Designing a minibinder against the sulfurtransferase TusD

The binder covers a patch of TusD, a sulfurtransferase from Gammaproteobacteria, where a helix near the start of the chain lies beside the C-terminal strand. The strand offers an edge for backbone pairing, and between strand and helix sit nonpolar side chains bordered by basic ones.

The target sequence is: MQINLLVTGDAFSSQAGQSALQFARAAIARGHQITQVFFYQDGVTQASDAQVPLADEFDAPHAWSRFARQHDVRLVVCVSAAERRGVLNQEQAIDAGKTVFNVHPDFHIEGLGVMHDASFTADRTVTFK

The starting minibinder, 63 residues long, is: RRRREMVIFFDNYYIVSYDEDGEPVVEPERELTEEEKREAEEFYRAFGFDSLEELVRDALGPQ

Every structure and every effect on binding described here comes from computation, and none has been measured. At the start, the binder's first strand runs along the target's strand edge, while its two helices gather around target Phe23. Each design is made from, and compared with, the best one so far, which I call the working design.

The first design combines M6W and F47Q. Binder Met6 pairs its backbone with target Lys129. Binder Phe47, in the first helix, rests among target Ile3, Phe23, Ala27 and His32 and has a backbone hydrogen bond to Arg30. The pair scores far below the starting design and is dropped. The binder can no longer be placed reliably. A polar amide in that largely nonpolar site is a plausible cause, although the tryptophan may contribute.

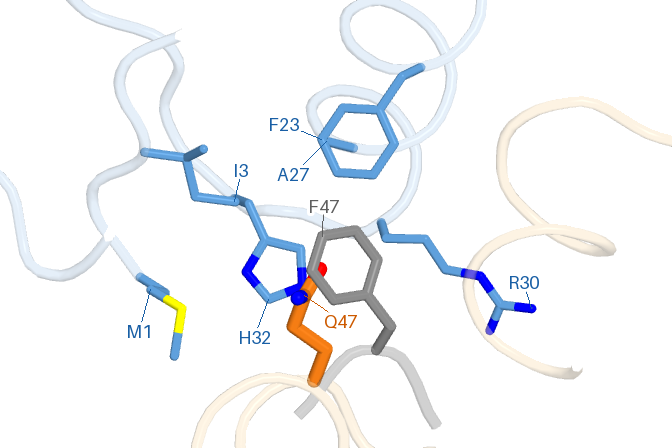
F47Q is shown among target Met1, Ile3, Phe23, Ala27, Arg30 and His32, with the old side chain gray, the new one orange and target residues blue. Only one of the repeated predictions is pictured each time, with dashes for its possible hydrogen bonds; the discussion ignores those that don't recur across predictions.

Next, I8S comes with F47M. Binder Ile8 pairs with the backbone of target Thr127 and leans on Lys129, while Phe47 occupies the site just described. This design is predicted to bind worse, so the starting sequence stays. With no dependable model of the complex, I can only suspect that shrinking a strand residue and removing an aromatic ring together cost too much nonpolar contact.

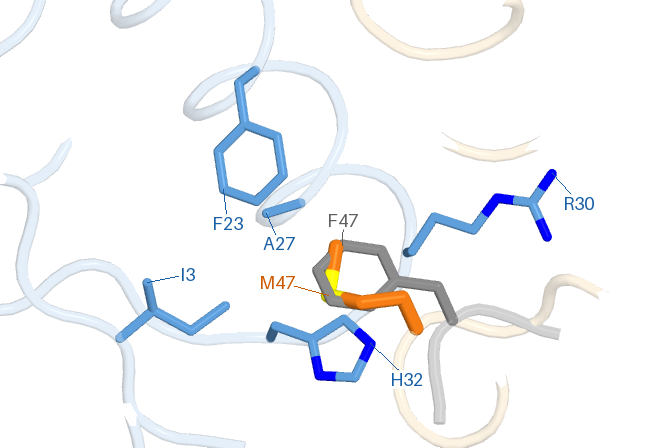
F47M is shown with target Ile3, Phe23, Ala27, Arg30 and His32.

F9L and A46R alter a binder strand residue that touches target Val126 and a helix residue with a backbone hydrogen bond to target His32. The combination is predicted to be neutral and is not kept. Binder Leu9 and Val7 now pair with the backbones of target Thr127 and Lys129, respectively, suggesting that the strand has slipped by one residue. Arg46 retains the hydrogen bond and reaches target Met1, but these rearrangements bring no net gain.

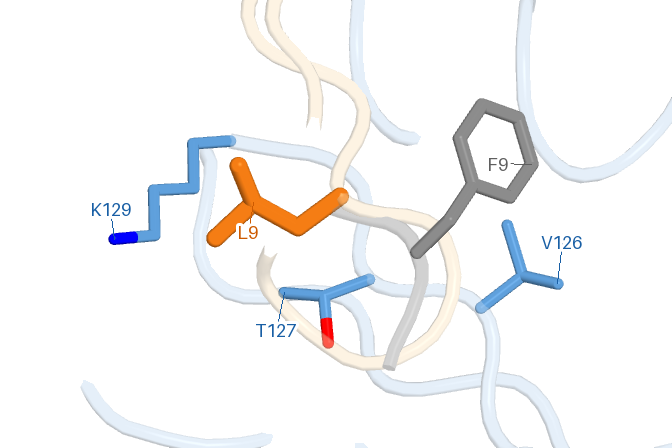
F9L is shown beside target Val126, Thr127 and Lys129.

F49Y and Q63V both fall in binder loops. Phe49 lies against target Arg30, and the terminal Gln63 has no regular partner. The predicted effect is negative, and both are discarded. The binder's position is now uncertain, so the contacts cannot tell us whether the added hydroxyl or the changed terminus is responsible.

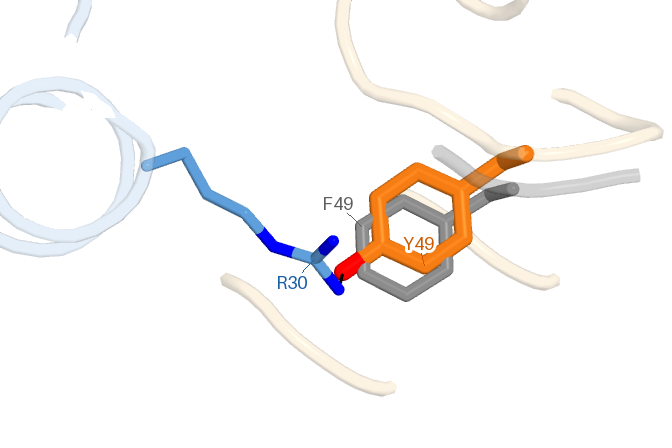
F49Y is shown next to target Arg30.

E39R reverses a charge in the binder's first helix, where Glu39 makes no consistent contact with the target. It scores above the starting sequence and becomes the working design. Arg39 makes a backbone hydrogen bond to target Arg124, although this brings two positive charges close together. Binder Asp11 also gains a salt bridge to Arg124, and binder Val7 pairs with target Lys129. These additions presumably outweigh the repulsion.

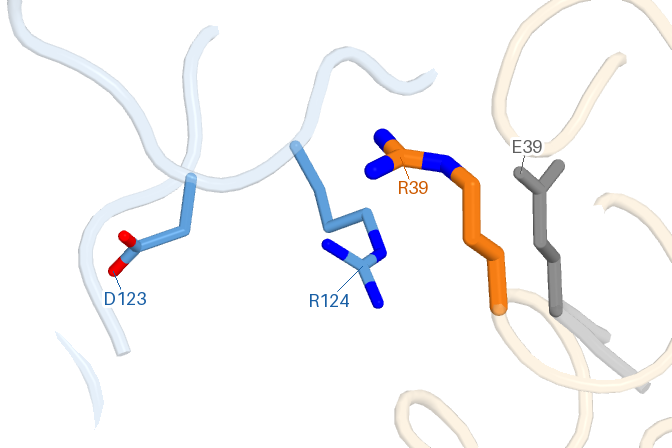
E39R is shown with target Asp123 and Arg124.

M6L and A59I follow. In the working design, Met6 rests against target Ser19, and Ala59, in the second helix, touches target Phe23. The pair is predicted to be beneficial and is carried forward. Ile59 spans target Phe23 and Ala26 and makes a backbone hydrogen bond to Gln22, whereas Leu6 only grazes target Lys129. Binder Asp11 loses its salt bridge, and binder Leu55 its contact with Phe23. Fuller coverage of the target helix is a likely source of the gain, but this design does not separate the two mutations.

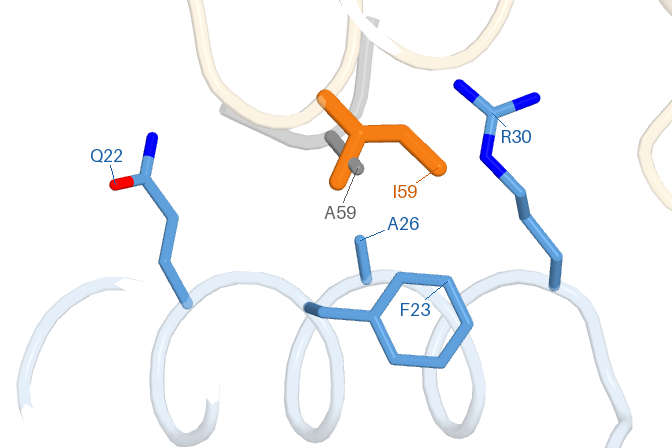
A59I is shown against target Gln22, Phe23, Ala26 and Arg30.

V7E and F9E put two acids into the binder's first strand. At this stage Val7 only brushes target Thr127 and Phe128, and Phe9 is similarly loose against target Thr125 and Val126. The result is superior by the score, and both glutamates stay. Glu7 pairs its backbone with target Lys129, while Glu9 pairs with Thr127 and forms a salt bridge to Lys129. Binder Asp11 adds a hydrogen bond to the backbone of target Thr125, and Leu6 reaches target Ala16. Alternate side chains of a strand point the same way, so making both polar may help settle which face turns toward solvent.

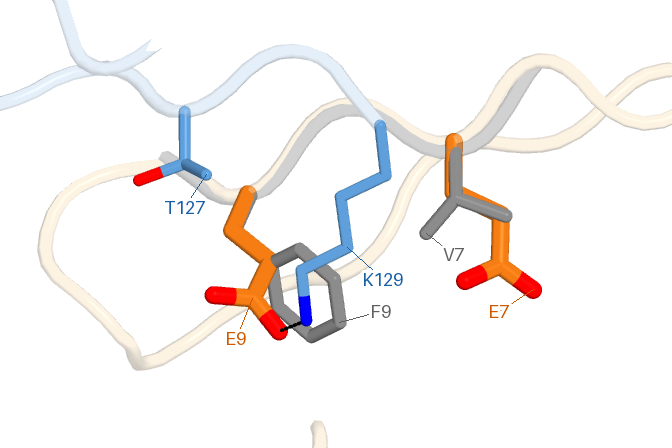
F9E and V7E are shown alongside target Thr127 and Lys129.

E9N removes the charge from binder Glu9, the partner of target Thr127 and Lys129. It scores about level with the working design, which keeps its glutamate. Asn9 preserves the backbone pairing but gives up the contacts with Lys129, and binder Phe47 no longer lies against target Arg30. The salt bridge therefore seems dispensable, and is unlikely to explain the preceding gain by itself.

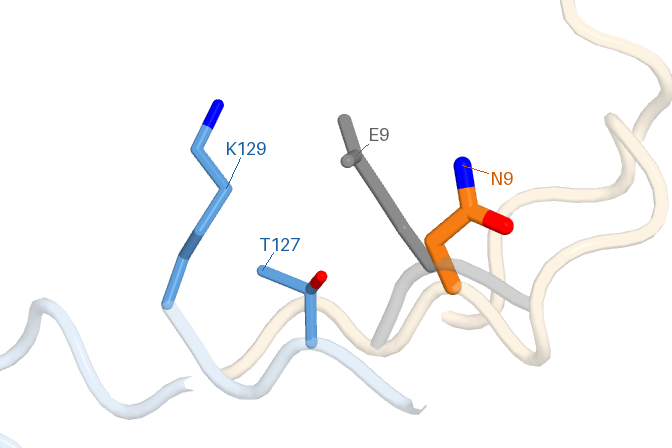
E9N is shown with target Thr127 and Lys129.

I59A restores the original alanine where binder Ile59 covers target Phe23 and Ala26 and hydrogen-bonds to Gln22. The reversion is predicted to bind worse, so isoleucine remains. Ala59 only skims those three residues, and new contacts from binder Phe10 to target Phe23 and from binder Phe43 to target Ile3 do not compensate. Because this mutation stands alone, it supports the idea that the larger side chain usefully fills space against the target helix.

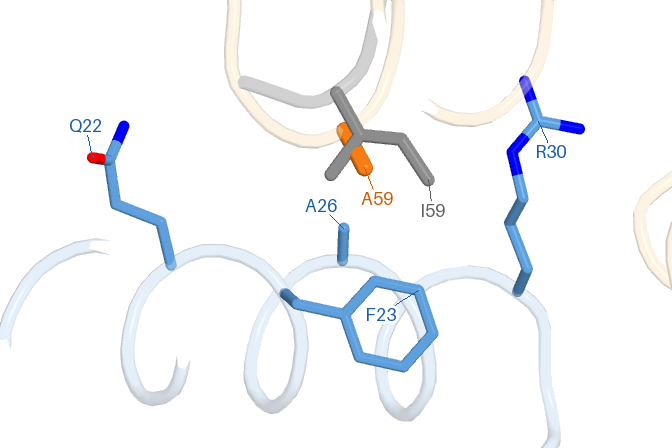
I59A is shown facing target Gln22, Phe23, Ala26 and Arg30.

L6D and I59M change that same isoleucine along with binder Leu6, which now lies on target Ala16 and Ser19. The predicted effect is strongly negative, and neither is kept. The binder shifts, leaving Asp6 in marginal contact with target Tyr40. Met59 extends to target Ala27 and Arg30, while binder Phe47 loses its packing against Phe23 and Arg30. The aspartate may dislodge the strand, or the methionine may crowd Phe47. A side chain that touches more residues can evidently belong to a much poorer design.

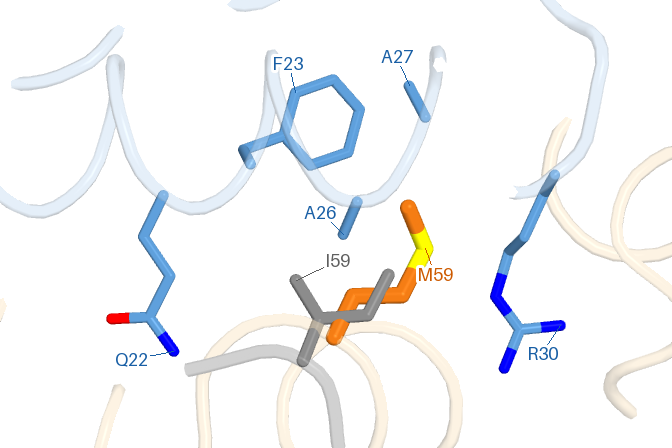
I59M is shown with target Gln22, Phe23, Ala26, Ala27 and Arg30.

F47M now appears alone, replacing the binder ring that contacts target Ile3, Phe23, Ala27, Arg30 and His32. It is inferior by the score and is set aside. Met47 stays in the site, keeps the backbone hydrogen bond and reaches target Met1, but it loses the packing with Ile3 and Arg30. Binder Phe43 also comes away from target Val126. A flexible thioether probably fills this space less well than a broad, rigid ring.

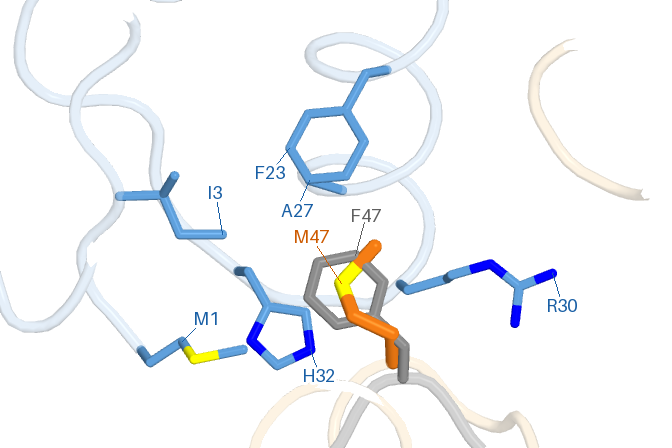
F47M is shown among target Met1, Ile3, Phe23, Ala27, Arg30 and His32.

D11S and F47Y shorten a binder loop residue and add a hydroxyl to that ring. Asp11 touches target Arg124 and hydrogen-bonds to the backbone of target Thr125 through both its main chain and its side chain. This design scores far below the working design and is dropped. No trustworthy placement emerges. Burying a hydroxyl could be costly, as could losing the aspartate's hold on the strand edge, and the two cannot be told apart here.

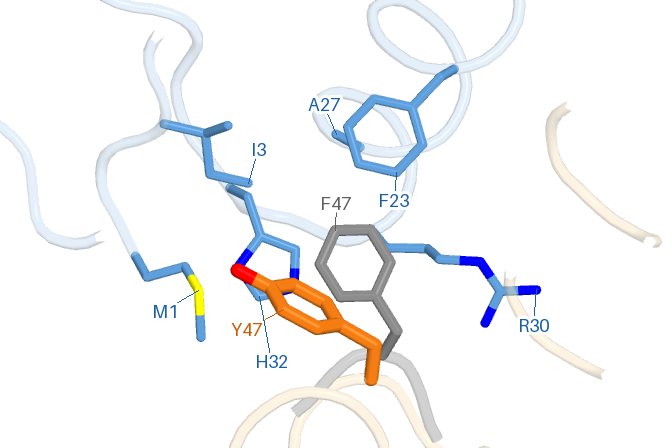
F47Y, laid onto the earlier design's pose, is shown with target Met1, Ile3, Phe23, Ala27, Arg30 and His32.

L60F enlarges a residue of the binder's second helix that sits against target Ser19, Gln22 and Phe23. The mutation is predicted to be deleterious, and leucine stays. Phe60 keeps all those neighbors and adds target Phe128, so the contacts alone do not explain the loss. The ring may simply be an awkward shape for the space.

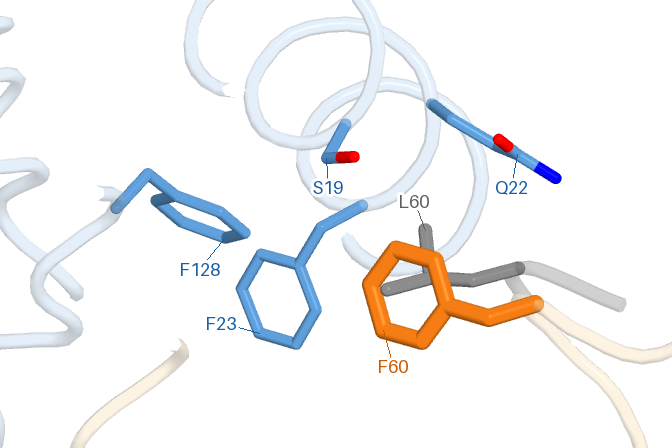
L60F is shown with target Ser19, Gln22, Phe23 and Phe128.

S17T lies in the binder's second strand, where Ser17 has no lasting contact with the target. It is predicted to bind better and joins the working design. Thr17 also stays off the target, although binder Leu6 picks up target Gln15. Threonine's branched side chain favors strands, so the benefit may come indirectly through the binder's own sheet.

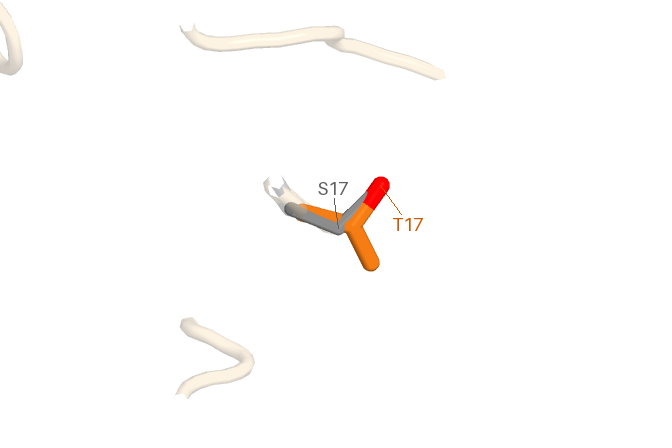
S17T is shown with no target residue near enough to draw.

Y14E and Y18W change two tyrosines of that same binder strand, neither of which engages the target. The design is far inferior by the score, and both tyrosines are retained. The replacements do not engage the target either, leaving no explanation at the interface. One or both tyrosines may support the binder's fold.

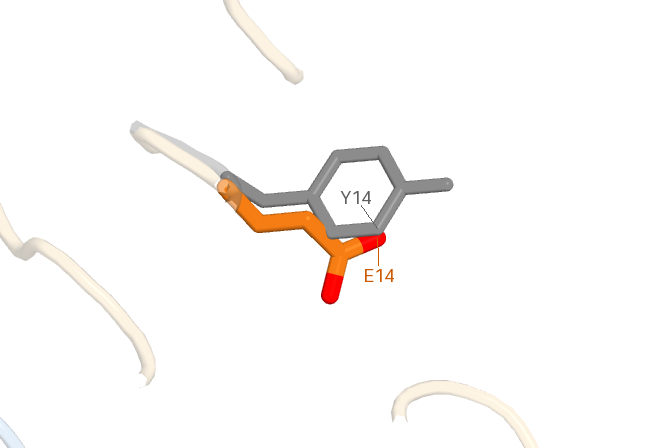
Y14E is shown with no target residue close enough to include.

E53A removes a charge from the binder's second helix, at a position with no regular target partner. The predicted effect is neutral, and the working design is unchanged. Ala53 likewise has no partner, and although binder Leu6 loses touch with target Gln15, that appears to matter little.

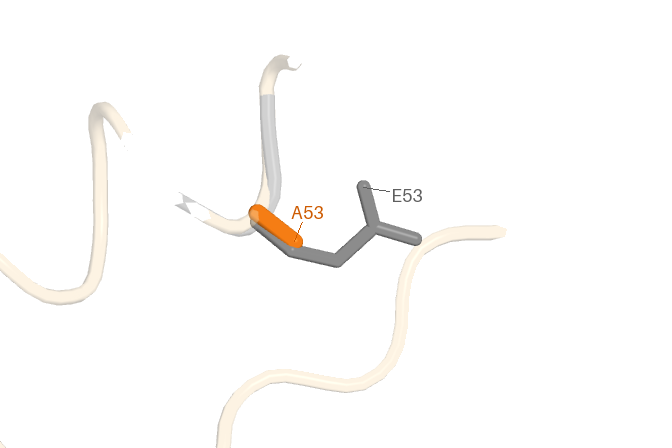
E53A is shown with no target residue within drawing range.

L60S puts a small polar side chain where binder Leu60 meets target Ser19, Gln22 and Phe23. This design is predicted to bind far worse, so the leucine is kept. The complex is now too uncertain for its contacts to be read. Serine probably leaves part of target Phe23 uncovered. Taken with the phenylalanine result, this suggests that the site prefers a nonpolar side chain of about leucine's size and shape.

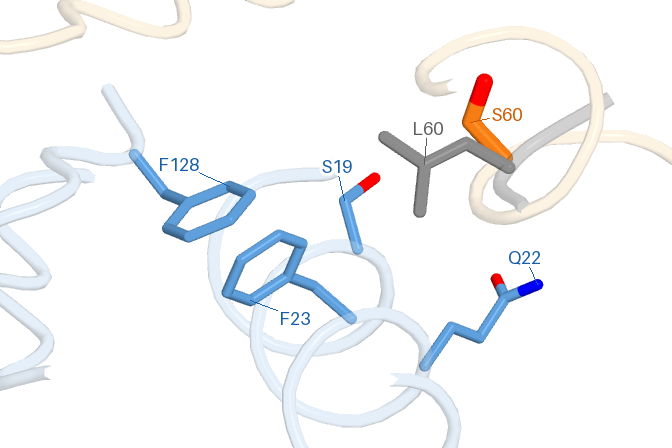
L60S is shown with target Ser19, Gln22, Phe23 and Phe128.

E29L and E31P replace two glutamates in a binder loop, both without sustained target contact. The pair scores above the working design and takes its place. Neither new residue acquires a target partner, so the contacts do not account for the gain. Proline may stiffen the loop, or removing two acids may ease repulsion within the binder, but neither mutation can be credited alone.

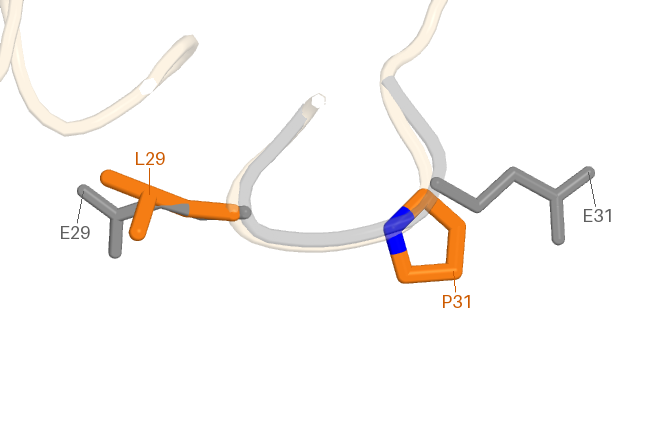
E29L and E31P are shown with no target residue near enough to appear.

E5Q and L6M sit where the binder's first strand begins. Glu5 makes only glancing contact with target Ser14, Gln15 and Lys129, while Leu6 rests on target Gln15 and Ser19. The combination is predicted to be neutral and is not adopted. Gln5 just brushes target Lys129, and Met6 keeps the leucine's neighbors while adding target Ala16. Presumably position 5 is too loosely engaged to matter much, and either nonpolar side chain can serve at position 6.

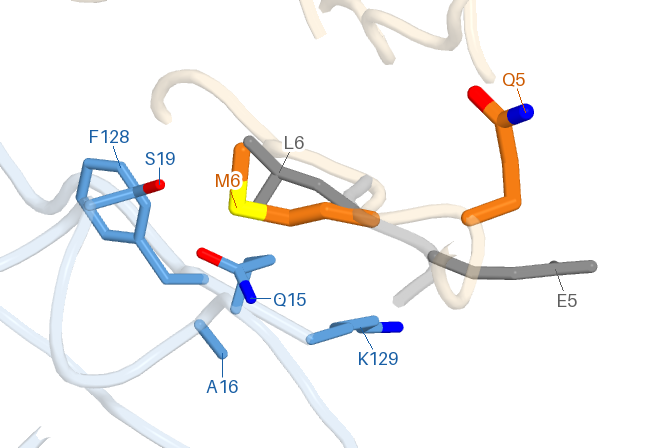
L6M and E5Q are shown with target Gln15, Ala16, Ser19, Phe128 and Lys129.

The best design overall carries M6L, V7E, F9E, S17T, E29L, E31P, E39R and A59I. It scores far above the starting design, and its interface is predicted with confidence.

Its sequence is: RRRRELEIEFDNYYIVTYDEDGEPVVEPLRPLTEEEKRRAEEFYRAFGFDSLEELVRDILGPQ

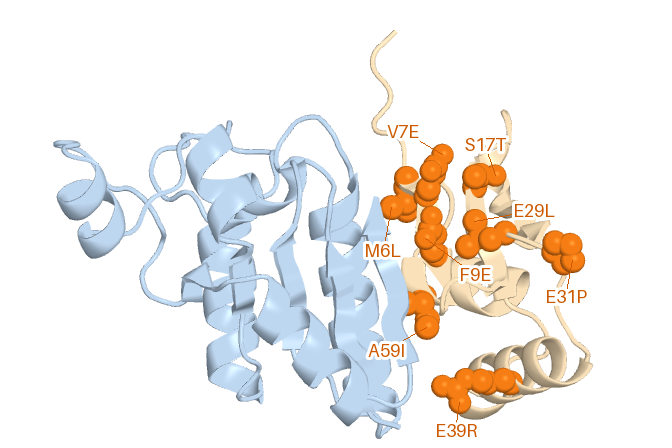
The whole final complex is shown with the target pale blue, the binder pale orange and the side chains that differ from the start as orange spheres.

For this target, the predictions favor a closely fitted nonpolar cluster around target Phe23. At binder position 47, phenylalanine is preferred to methionine, and the designs containing glutamine or tyrosine there score far lower, though each has a second mutation. Position 59 does better with isoleucine than alanine, and position 60 with leucine than either phenylalanine or serine. Binder Phe43 completes the cluster in the model, but is never varied. At the rim, binder Asp11 and Glu42 form salt bridges to target Arg124, while binder Asp58 and Phe49 meet target Arg30. Charge matching alone is an unreliable guide, since arginine is favored over glutamate at binder position 39, right beside target Arg124.

Along the strand edge, the predictions favor backbone pairing from binder positions 7, 9 and 11 to target Lys129, Thr127 and Thr125, with polar side chains at those binder positions, although position 9 need not be charged. Between them, binder Ile8 and Phe10 cover target Phe128 and Val126, and position 6 accepts leucine or methionine. The things to avoid are polar groups in the Phe23 cluster, extra bulk added merely to touch more residues, and casual changes to binder residues away from the interface, where replacing Tyr14 and Tyr18 together carries a large predicted cost.